The target is a uracil-DNA glycosylase-like protein from the fungus Radiomyces spectabilis, possibly a single domain of it.

Target sequence: MSNYFIPDLVRYDCPVLFVGINPSDKAPFRTKNHFFGGRGNCFWTCFSNSDRYLNRQKGLLREQYDATADKTVFDRYNVGFVNLVPRPTTTSKQLEADEIAEGVRHTTNKIKRFRPKVVCCVGKIVFQHLFNQNPAIGPQDVVLPWDNGAGASKVFVMPSTSKLGATYSLEFKQQ

Starting sequence of the 65-residue minibinder: MKLKLKELTKEEIENIKKRAKEDFEEKYEKNKKKNPKKKLSPEELKQIYEILWGFYYILSLLIDE

Here is the predicted structure of the unmutated complex.
């Protein structure tokens, strides 16, 4: 039984907090305890490609092209990572309604407390659970307010990265 | 080192979209030449582009200093 745990990577005032839905129970041993580390997840390939294309001289990832980079960007740059629900599953469709509700409550509380500047939902489903709305991809008009009137996080939505890694990752990393 | 957020104008956001689209199209054409039997659905193509655009946007917000 692949019942493992991915600890949150979050500190106060991070510039970006990436929020996934939940861990994959199909993660390779090397990446199973890292965010977006499931088999076929293209998060890190796409991150690395865009990072090199935009910022070749000072890329955030340097030579890290897999999920072990989550701790590196967190430690060096305070880029944060959480999952809405901590339980690993094969598909997010296996998540139960009450664990989703609990995850929404916990994630909302983390955002209120830690005050990320931007919350990036990785997958429309994450946004849908947080806001009960169907989003367009991109920046959102809604915000996530922080405790004590201290401000609010801006919200951005990406598509899910888990379903496409096996089908199109061929040219992102030039060996 | 600490990253700061840049506020992006509407024009900057559109330029980021254009760059992401150019990168996507270049990679798609290279992939078609190497794997002519592999065909991606229109929905898969859109999703790949949107992921790339997302990272271009997020990374463009992050500046050093």
């Amino acid at each position: 039984m692949s019942n493992y745990f991915i600890p949150d990577l979050v500190r106060y005032d991070c510039p970006v907090l990436f929020v996934g839905i939940n861990p994959s129970d199909k993660a390779p041993f090397r990446t199973k305890n890292h965010f977006f580390g499931g088999r076929g997840n293209c998060f890190w390939t796409c991150f690395s490609n865009s990072d090199r294309y935009l910022n070749r001289q000072k890329g955030l990832l340097r030579e890290q092209y897999d999920a072990t980079a989550d701790k590196t960007v967190f430690d060096r740059y305070n880029v944060g990572f959480v999952n809405l629900v901590p339980r690993p599953t094969t598909t997010s469709k296996q998540l139960e309604a009450d664990e989703i509700a609990e995850g929404v409550r916990h994630t909302t509380n983390k955002i209120k407390r830690f005050r990320p500047k931007v919350v990036c939902c990785v997958g429309k489903i994450v946004f849908q659970h947080l806001f009960n709305q169907n989003p367009a991809i991109g920046p959102q008009d809604v915000v996530l307010p922080w405790d004590n009137g201290a401000g609010a996080s801006k919200v951005f939505v990406m598509p899910s990265t888990s379903k496409l890694g096996a089908t199109y990752s061929l040219e992102f990393k030039q060996q | 080192m600490k990253l700061k957020l840049k506020e992006l104008t509407k024009e900057e956001i559109e330029n980021i979209k254009k760059r992401a689209k150019e990168d996507f199209e270049e990679k798609y054409e290279k992939n078609k030449k190497k794997n002519p039997k592999k065909k991606l659905s229109p929905e898969e193509l859109k999703q790949i582009y949107e992921i790339l655009w997302g990272f271009y946007y997020i990374l463009s917000l992050l500046i050093d200093e």

The target site has a nonpolar floor, formed by helical residues Phe43, Cys46 and Phe47 and strand residues Val16, Phe18, Phe156 and Met158. Around it lie Asn49, Ser50, Tyr53 and a loop running from Pro159 to Lys173. The binder lays its second helix along the floor, while its first helix and terminal strands meet the rim. All structures and outcomes here are computed from models of the interface rather than measured. Each variant is compared with the incumbent, the best design so far.

## Variant 1: Lys34Trp, Leu40Phe, Ile48Leu, Tyr57Phe

Together, Lys34Trp, Leu40Phe, Ile48Leu and Tyr57Phe make predicted binding no different. Trp34 gives up a salt bridge to target Glu171 but lies against that residue and Phe172. Leu48 shifts from target Tyr168 to Leu164, Phe57 keeps target Phe156 but loses Pro139, and Phe40 finds no lasting partner. Gains and losses may cancel, and the starting design stays.

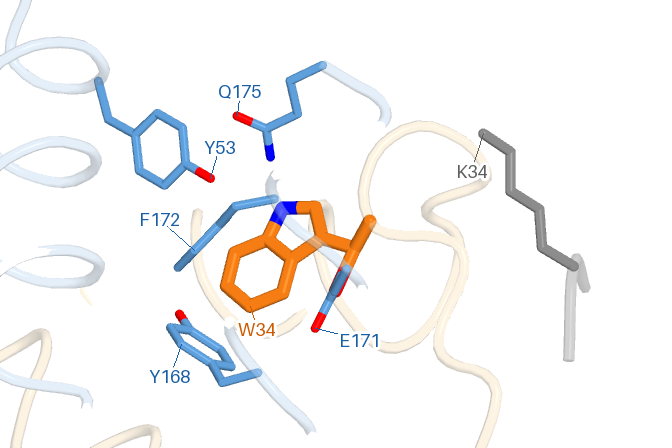
Lys34Trp near target Glu171 and Phe172, with the old binder laid onto the new pose, the old side chain gray, the new one orange and target residues blue. These views use one predicted model apiece and draw its polar contacts as dashes; a bond that most other predictions lack is treated as absent in the text.

## Variant 2: Glu44Leu, Gly54Tyr

When Glu44Leu and Gly54Tyr enter the binder, predicted affinity falls sharply. Leu44 keeps target Leu164 and adds Thr167. Tyr54 presses against target Gly138, Phe156 and Met158, where glycine made little contact, and binder Gln47 loses its hold on target Pro159 and Ser160. The bulky ring may displace the second helix, though neither mutation is tested alone. Both are dropped.

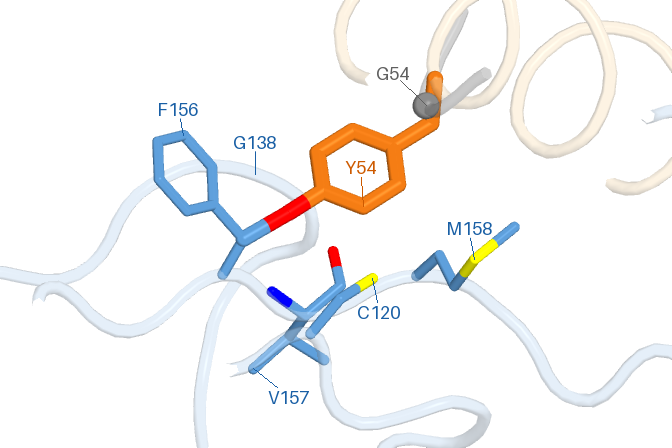
Gly54Tyr among target Gly138, Phe156 and Met158.

## Variant 3: Leu61Met

Against the incumbent, Leu61Met is predicted to give a better binder. At the end of the second helix, either side chain only grazes target Val118, so local packing does not explain the gain. The effect may be indirect: binder Glu7 gains a salt bridge to target Lys154, while binder Arg19 and Asp23 make new contacts with target Tyr53. Met61 is carried forward.

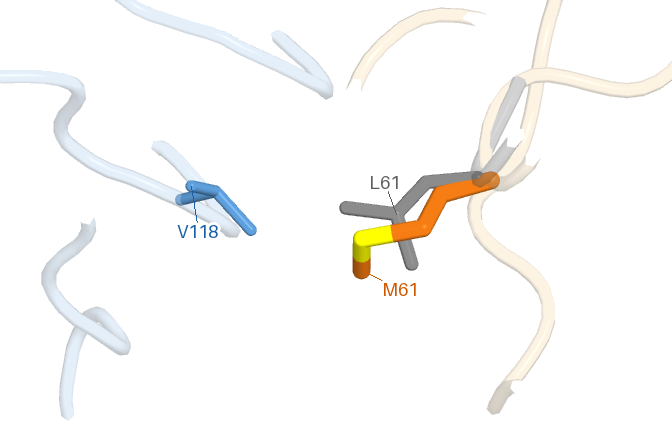
Leu61Met beside target Val118.

## Variant 4: Arg19Glu, Ile48Trp

With Arg19Glu and Ile48Trp, the binder is expected to rank alongside the incumbent. Trp48 leaves target Tyr168 and spreads across Cys42, Cys46, Leu164, Leu170 and Phe172. In the first helix, Glu19 rests against target Tyr53 but lacks arginine's hydrogen bond to its backbone. The broader nonpolar contact brings no net benefit in this pairing, and neither mutation is kept.

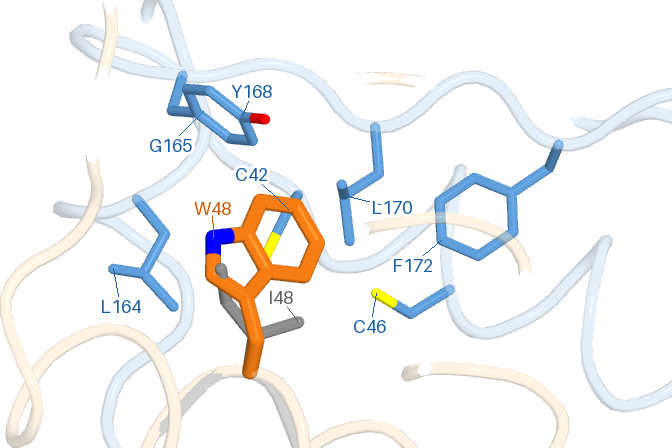
Ile48Trp among target Cys42, Cys46, Leu164, Leu170 and Phe172.

## Variant 5: Ile63Val

Modelled binding with Ile63Val holds steady. Neither residue, in the binder's last strand, makes lasting contact with the target, so removing one carbon probably matters little. Ile63 stays.

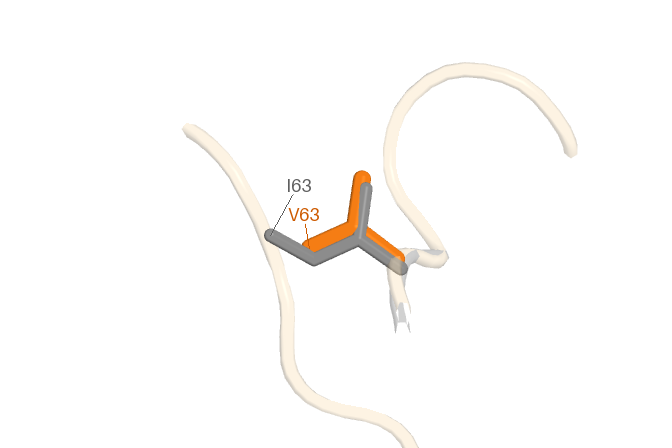
Ile63Val, with no target residue near enough to be drawn.

## Variant 6: Lys27Ile, Ile51Met

The computed effect of Lys27Ile with Ile51Met is neutral. Ile27 trades a hydrogen bond to target Asn49 for nonpolar contact with Leu170, and binder Asp23 also loses its bond to that asparagine. Met51 keeps target Cys46, Pro159 and Thr161 and reaches Cys42. Added packing may offset the polar losses, or those bonds may be worth little. The incumbent stands.

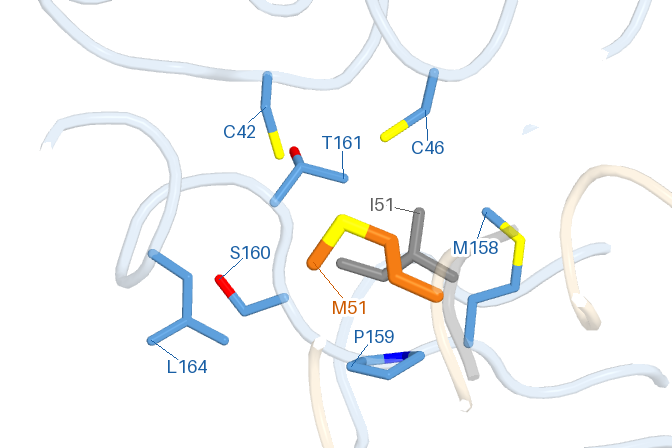
Ile51Met among target Cys42, Cys46, Pro159 and Thr161.

## Variant 7: Glu7Gly

Glu7Gly makes predicted binding weaker. It removes the carboxylate that pairs this binder loop with target Lys154, and glycine may also loosen the loop. Hydrogen bonds to target Asn49 disappear too, but variant 6 tolerates that loss, so the salt bridge is the likelier cause. Glu7 is retained.

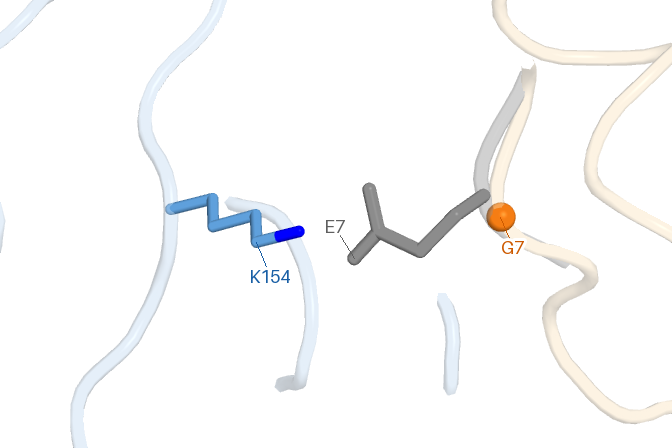
Glu7Gly opposite target Lys154.

## Variant 8: Leu40Pro, Tyr56Leu, Leu59Ile, Ser60Leu

When Leu40Pro, Tyr56Leu, Leu59Ile and Ser60Leu are introduced, computed affinity drops steeply. Pro40, in the loop between the helices, loses target Tyr168, and binder Lys34 loses its salt bridge to target Glu171. Leu56 and Ile59 keep the old partners, while Leu60 settles against target Leu54. Proline may distort the loop, or β-branched isoleucine may suit the helix poorly, but the causes cannot be separated. The set is discarded.

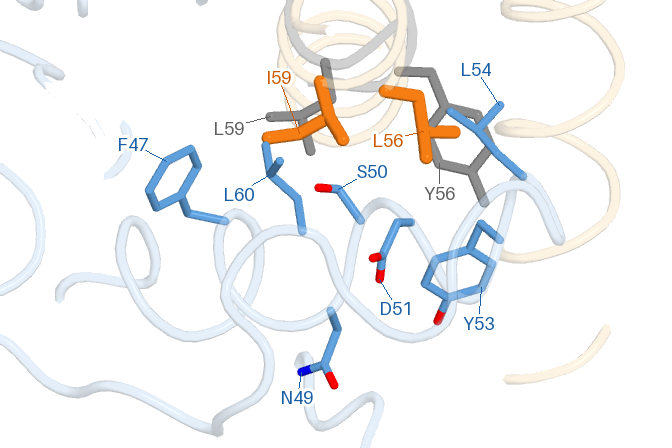
Leu59Ile and Tyr56Leu against target Phe47, Ser50, Asp51, Tyr53 and Leu54.

## Variant 9: Leu5Val, Ile48Leu

Compared with the incumbent, Leu5Val with Ile48Leu is predicted to yield a better binder. In the first strand, Val5 keeps target Pro15 and Lys117 but releases Val118, while binder Leu3 gains target Pro15. Leu48 keeps target Tyr168 and loses Leu164. These contacts do not readily explain the gain, and Ile48Leu also appears in the neutral variant 1. Both mutations are carried forward.

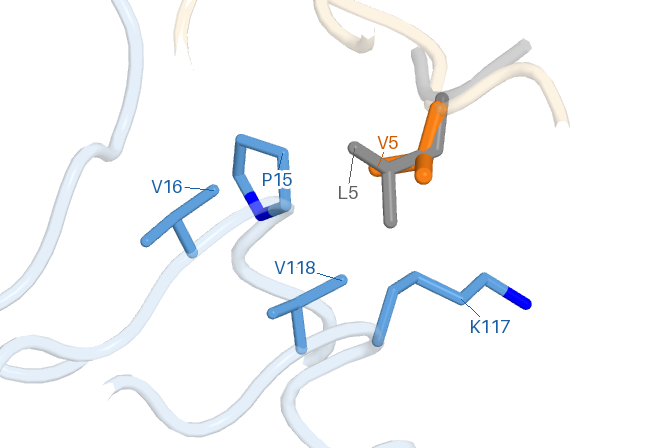
Leu5Val beside target Pro15, Lys117 and Val118.

## Variant 10: Gly54Val

With Gly54Val, the binder is predicted to rank level with the incumbent. Valine rests on target Met158, which glycine only brushes. Read alongside variant 2, this suggests room for a small side chain, though perhaps not an aromatic ring. Gly54 stays.

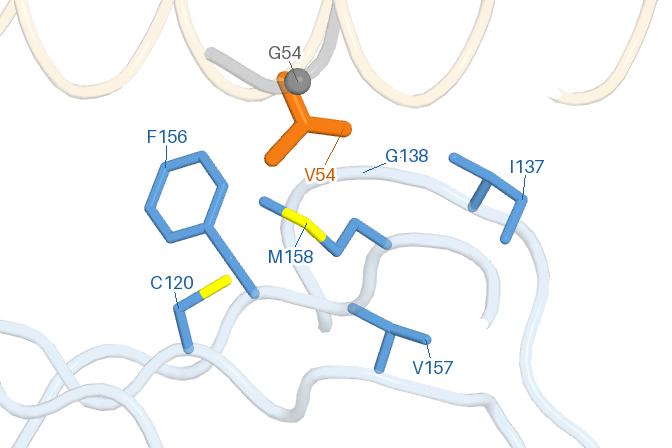
Gly54Val near target Phe156 and Met158.

## Variant 11: Leu62Glu

Predicted binding with Leu62Glu worsens greatly. Leu62, in the last strand, covers target Pro15 and Val16 and makes a backbone hydrogen bond to target Arg56. Glutamate loses all of this, and binder Leu59 loses its own bond to that arginine. A carboxylate is costly to strip of water, which probably drives it off this nonpolar patch. Leu62 is retained.

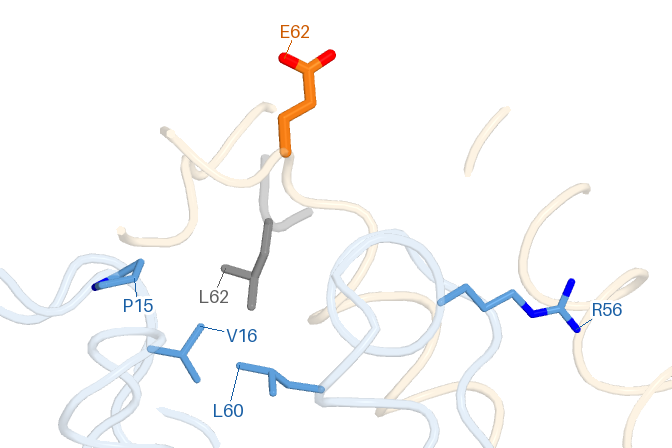
Leu62Glu near target Pro15, Val16, Arg56 and Leu60.

## Variant 12: Ile58Tyr, Leu62Ile

The modelled effect of Ile58Tyr with Leu62Ile is strongly unfavorable. On the floor, Tyr58 keeps target Val16 but exchanges Phe156 for Phe18 and Phe47. Ile62 leaves target Pro15, Val16 and Arg56 for Leu60. Tyrosine may crowd the floor or bury an unpaired hydroxyl, and the losses at position 62 echo variant 11. Either could be responsible, and both are dropped.

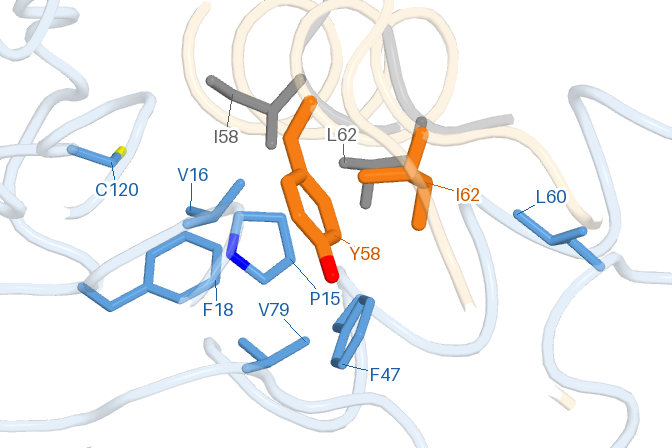
Ile58Tyr and Leu62Ile among target Pro15, Val16, Phe18, Phe47 and Leu60.

## Variant 13: Gln47Lys

Gln47Lys makes no appreciable difference to computed binding. Lysine loses the hydrogen bond to the backbone of target Ser160 but still lies along Pro159 and Leu164. Its methylene groups apparently replace glutamine well enough at this early turn of the second helix. Gln47 stays.

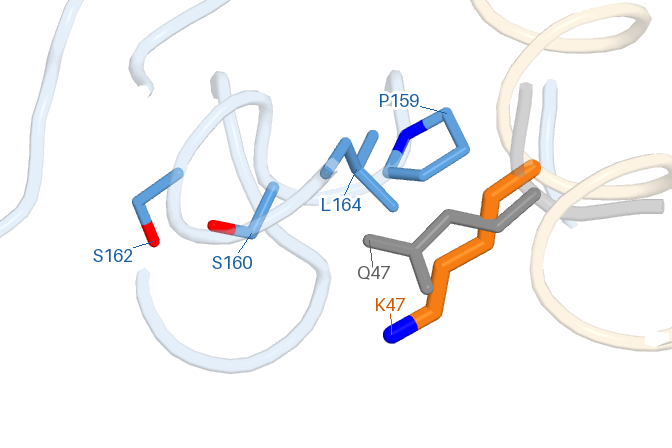
Gln47Lys beside target Pro159, Ser160 and Leu164.

## Variant 14: Tyr56Lys

When Tyr56Lys goes into the binder, predicted affinity holds. Lysine preserves contact with target Ser50 and Tyr53, adds Leu54 and donates a hydrogen bond to Ser50. This partly polar rim seems not to require a ring. The incumbent is unchanged.

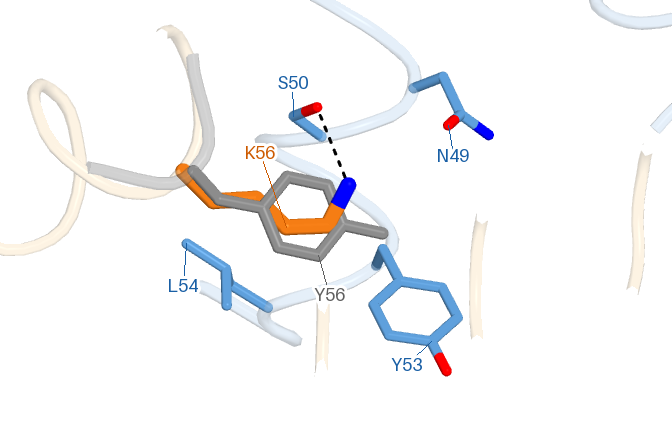
Tyr56Lys beside target Ser50, Tyr53 and Leu54.

## Variant 15: Lys27Ala, Phe55Met, Tyr56Lys, Asp64Pro

Against the incumbent, Lys27Ala, Phe55Met, Tyr56Lys and Asp64Pro are predicted to make a better binder. Met55 keeps target Phe18, Phe43, Cys46, Phe47 and Met158 and adds Ser50, perhaps because a flexible chain adapts to the floor more readily than a ring. Ala27 retains target Phe172 but gives up the hydrogen bond to target Asn49, which binder Lys56 now supplies. Pro64 has no stable target contact. Tyr56Lys alone is neutral and the others are not isolated, so the gain belongs to the set, which is carried forward.

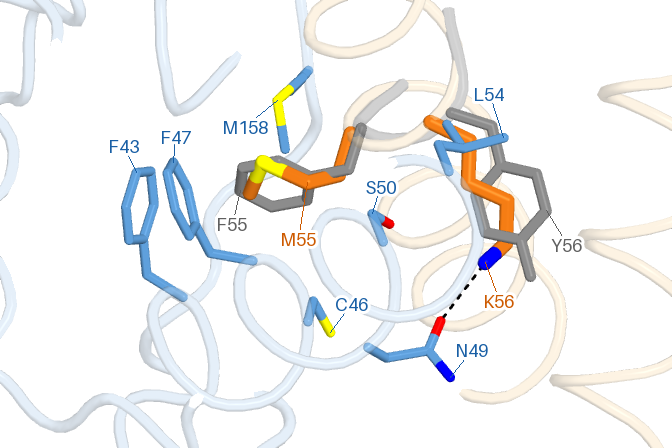
Phe55Met and Tyr56Lys among target Phe43, Cys46, Phe47, Asn49, Ser50 and Met158.

## Variant 16: Leu3Ile, Lys38Ile, Gln47His, Met55Phe

With Leu3Ile, Lys38Ile, Gln47His and Met55Phe, the binder is expected to rank below the incumbent. Ile3 adds target Pro15 and His47 adds target Leu164, but Ile38 loses target Tyr168. Phe55 gives up target Ser50, and neighboring binder Lys56 loses its bond to target Asn49. This fits a preference for methionine at position 55 without proving it. None is kept.

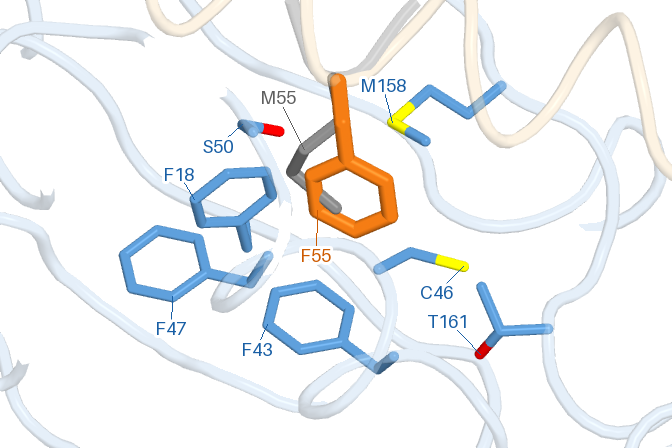
Met55Phe among target Phe18, Phe43, Cys46, Phe47, Ser50 and Met158.

## Variant 17: Asn31Ser, Leu40Met

Computed binding with Asn31Ser and Leu40Met stays about level. The shorter Ser31 loses hydrogen bonds to target Tyr168 and the Ser169 backbone. Met40 still leans on that tyrosine, and binder Glu44 gains a hydrogen bond to it, which may compensate. Neither mutation is adopted.

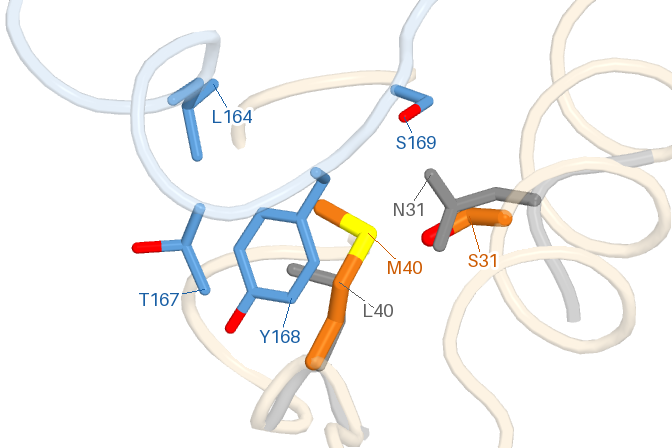
Asn31Ser and Leu40Met near target Tyr168 and Ser169.

## What the target asks of a binder

The best design is variant 15, predicted to bind far better than the start. It carries Leu5Val, Lys27Ala, Ile48Leu, Phe55Met, Tyr56Lys, Leu61Met and Asp64Pro.

Final sequence: MKLKVKELTKEEIENIKKRAKEDFEEAYEKNKKKNPKKKLSPEELKQLYEILWGMKYILSMLIPE

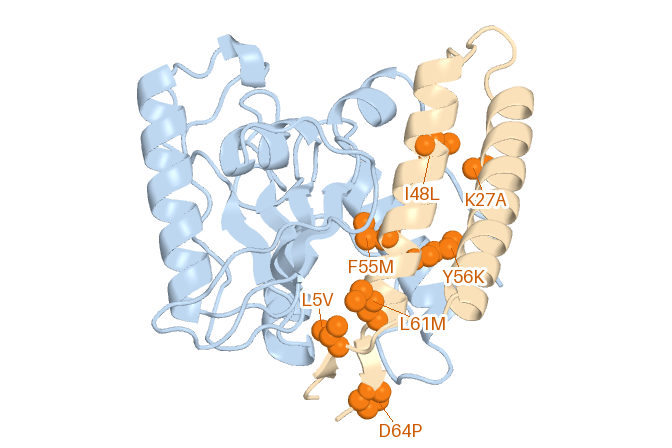
The final complex, with the target pale blue, the binder pale orange and side chains that differ from the start as orange spheres.

The predictions favor a helix that meets the target floor with medium-sized nonpolar side chains: binder Leu48, Ile51, Leu52, Met55, Ile58 and Leu59. Beside them, binder Trp53 and Tyr57 cover target Phe156, and position 54 stays small. Beyond the helix, the models favor leucine at 62 against target Pro15 and Val16, and glutamate at 7 opposite target Lys154. Methionine is preferred to leucine at binder position 61, although its own contacts do not show why.

The rim appears more permissive: binder position 47 accepts glutamine or lysine, position 56 accepts tyrosine or lysine, and hydrogen bonds to target Asn49 can be lost at little predicted cost. The clearest thing to avoid is an acidic side chain at binder position 62. With less certainty, because they come with other mutations, the predictions also disfavor tyrosine at 54 or 58, isoleucine at 59 or 62, and proline at 40.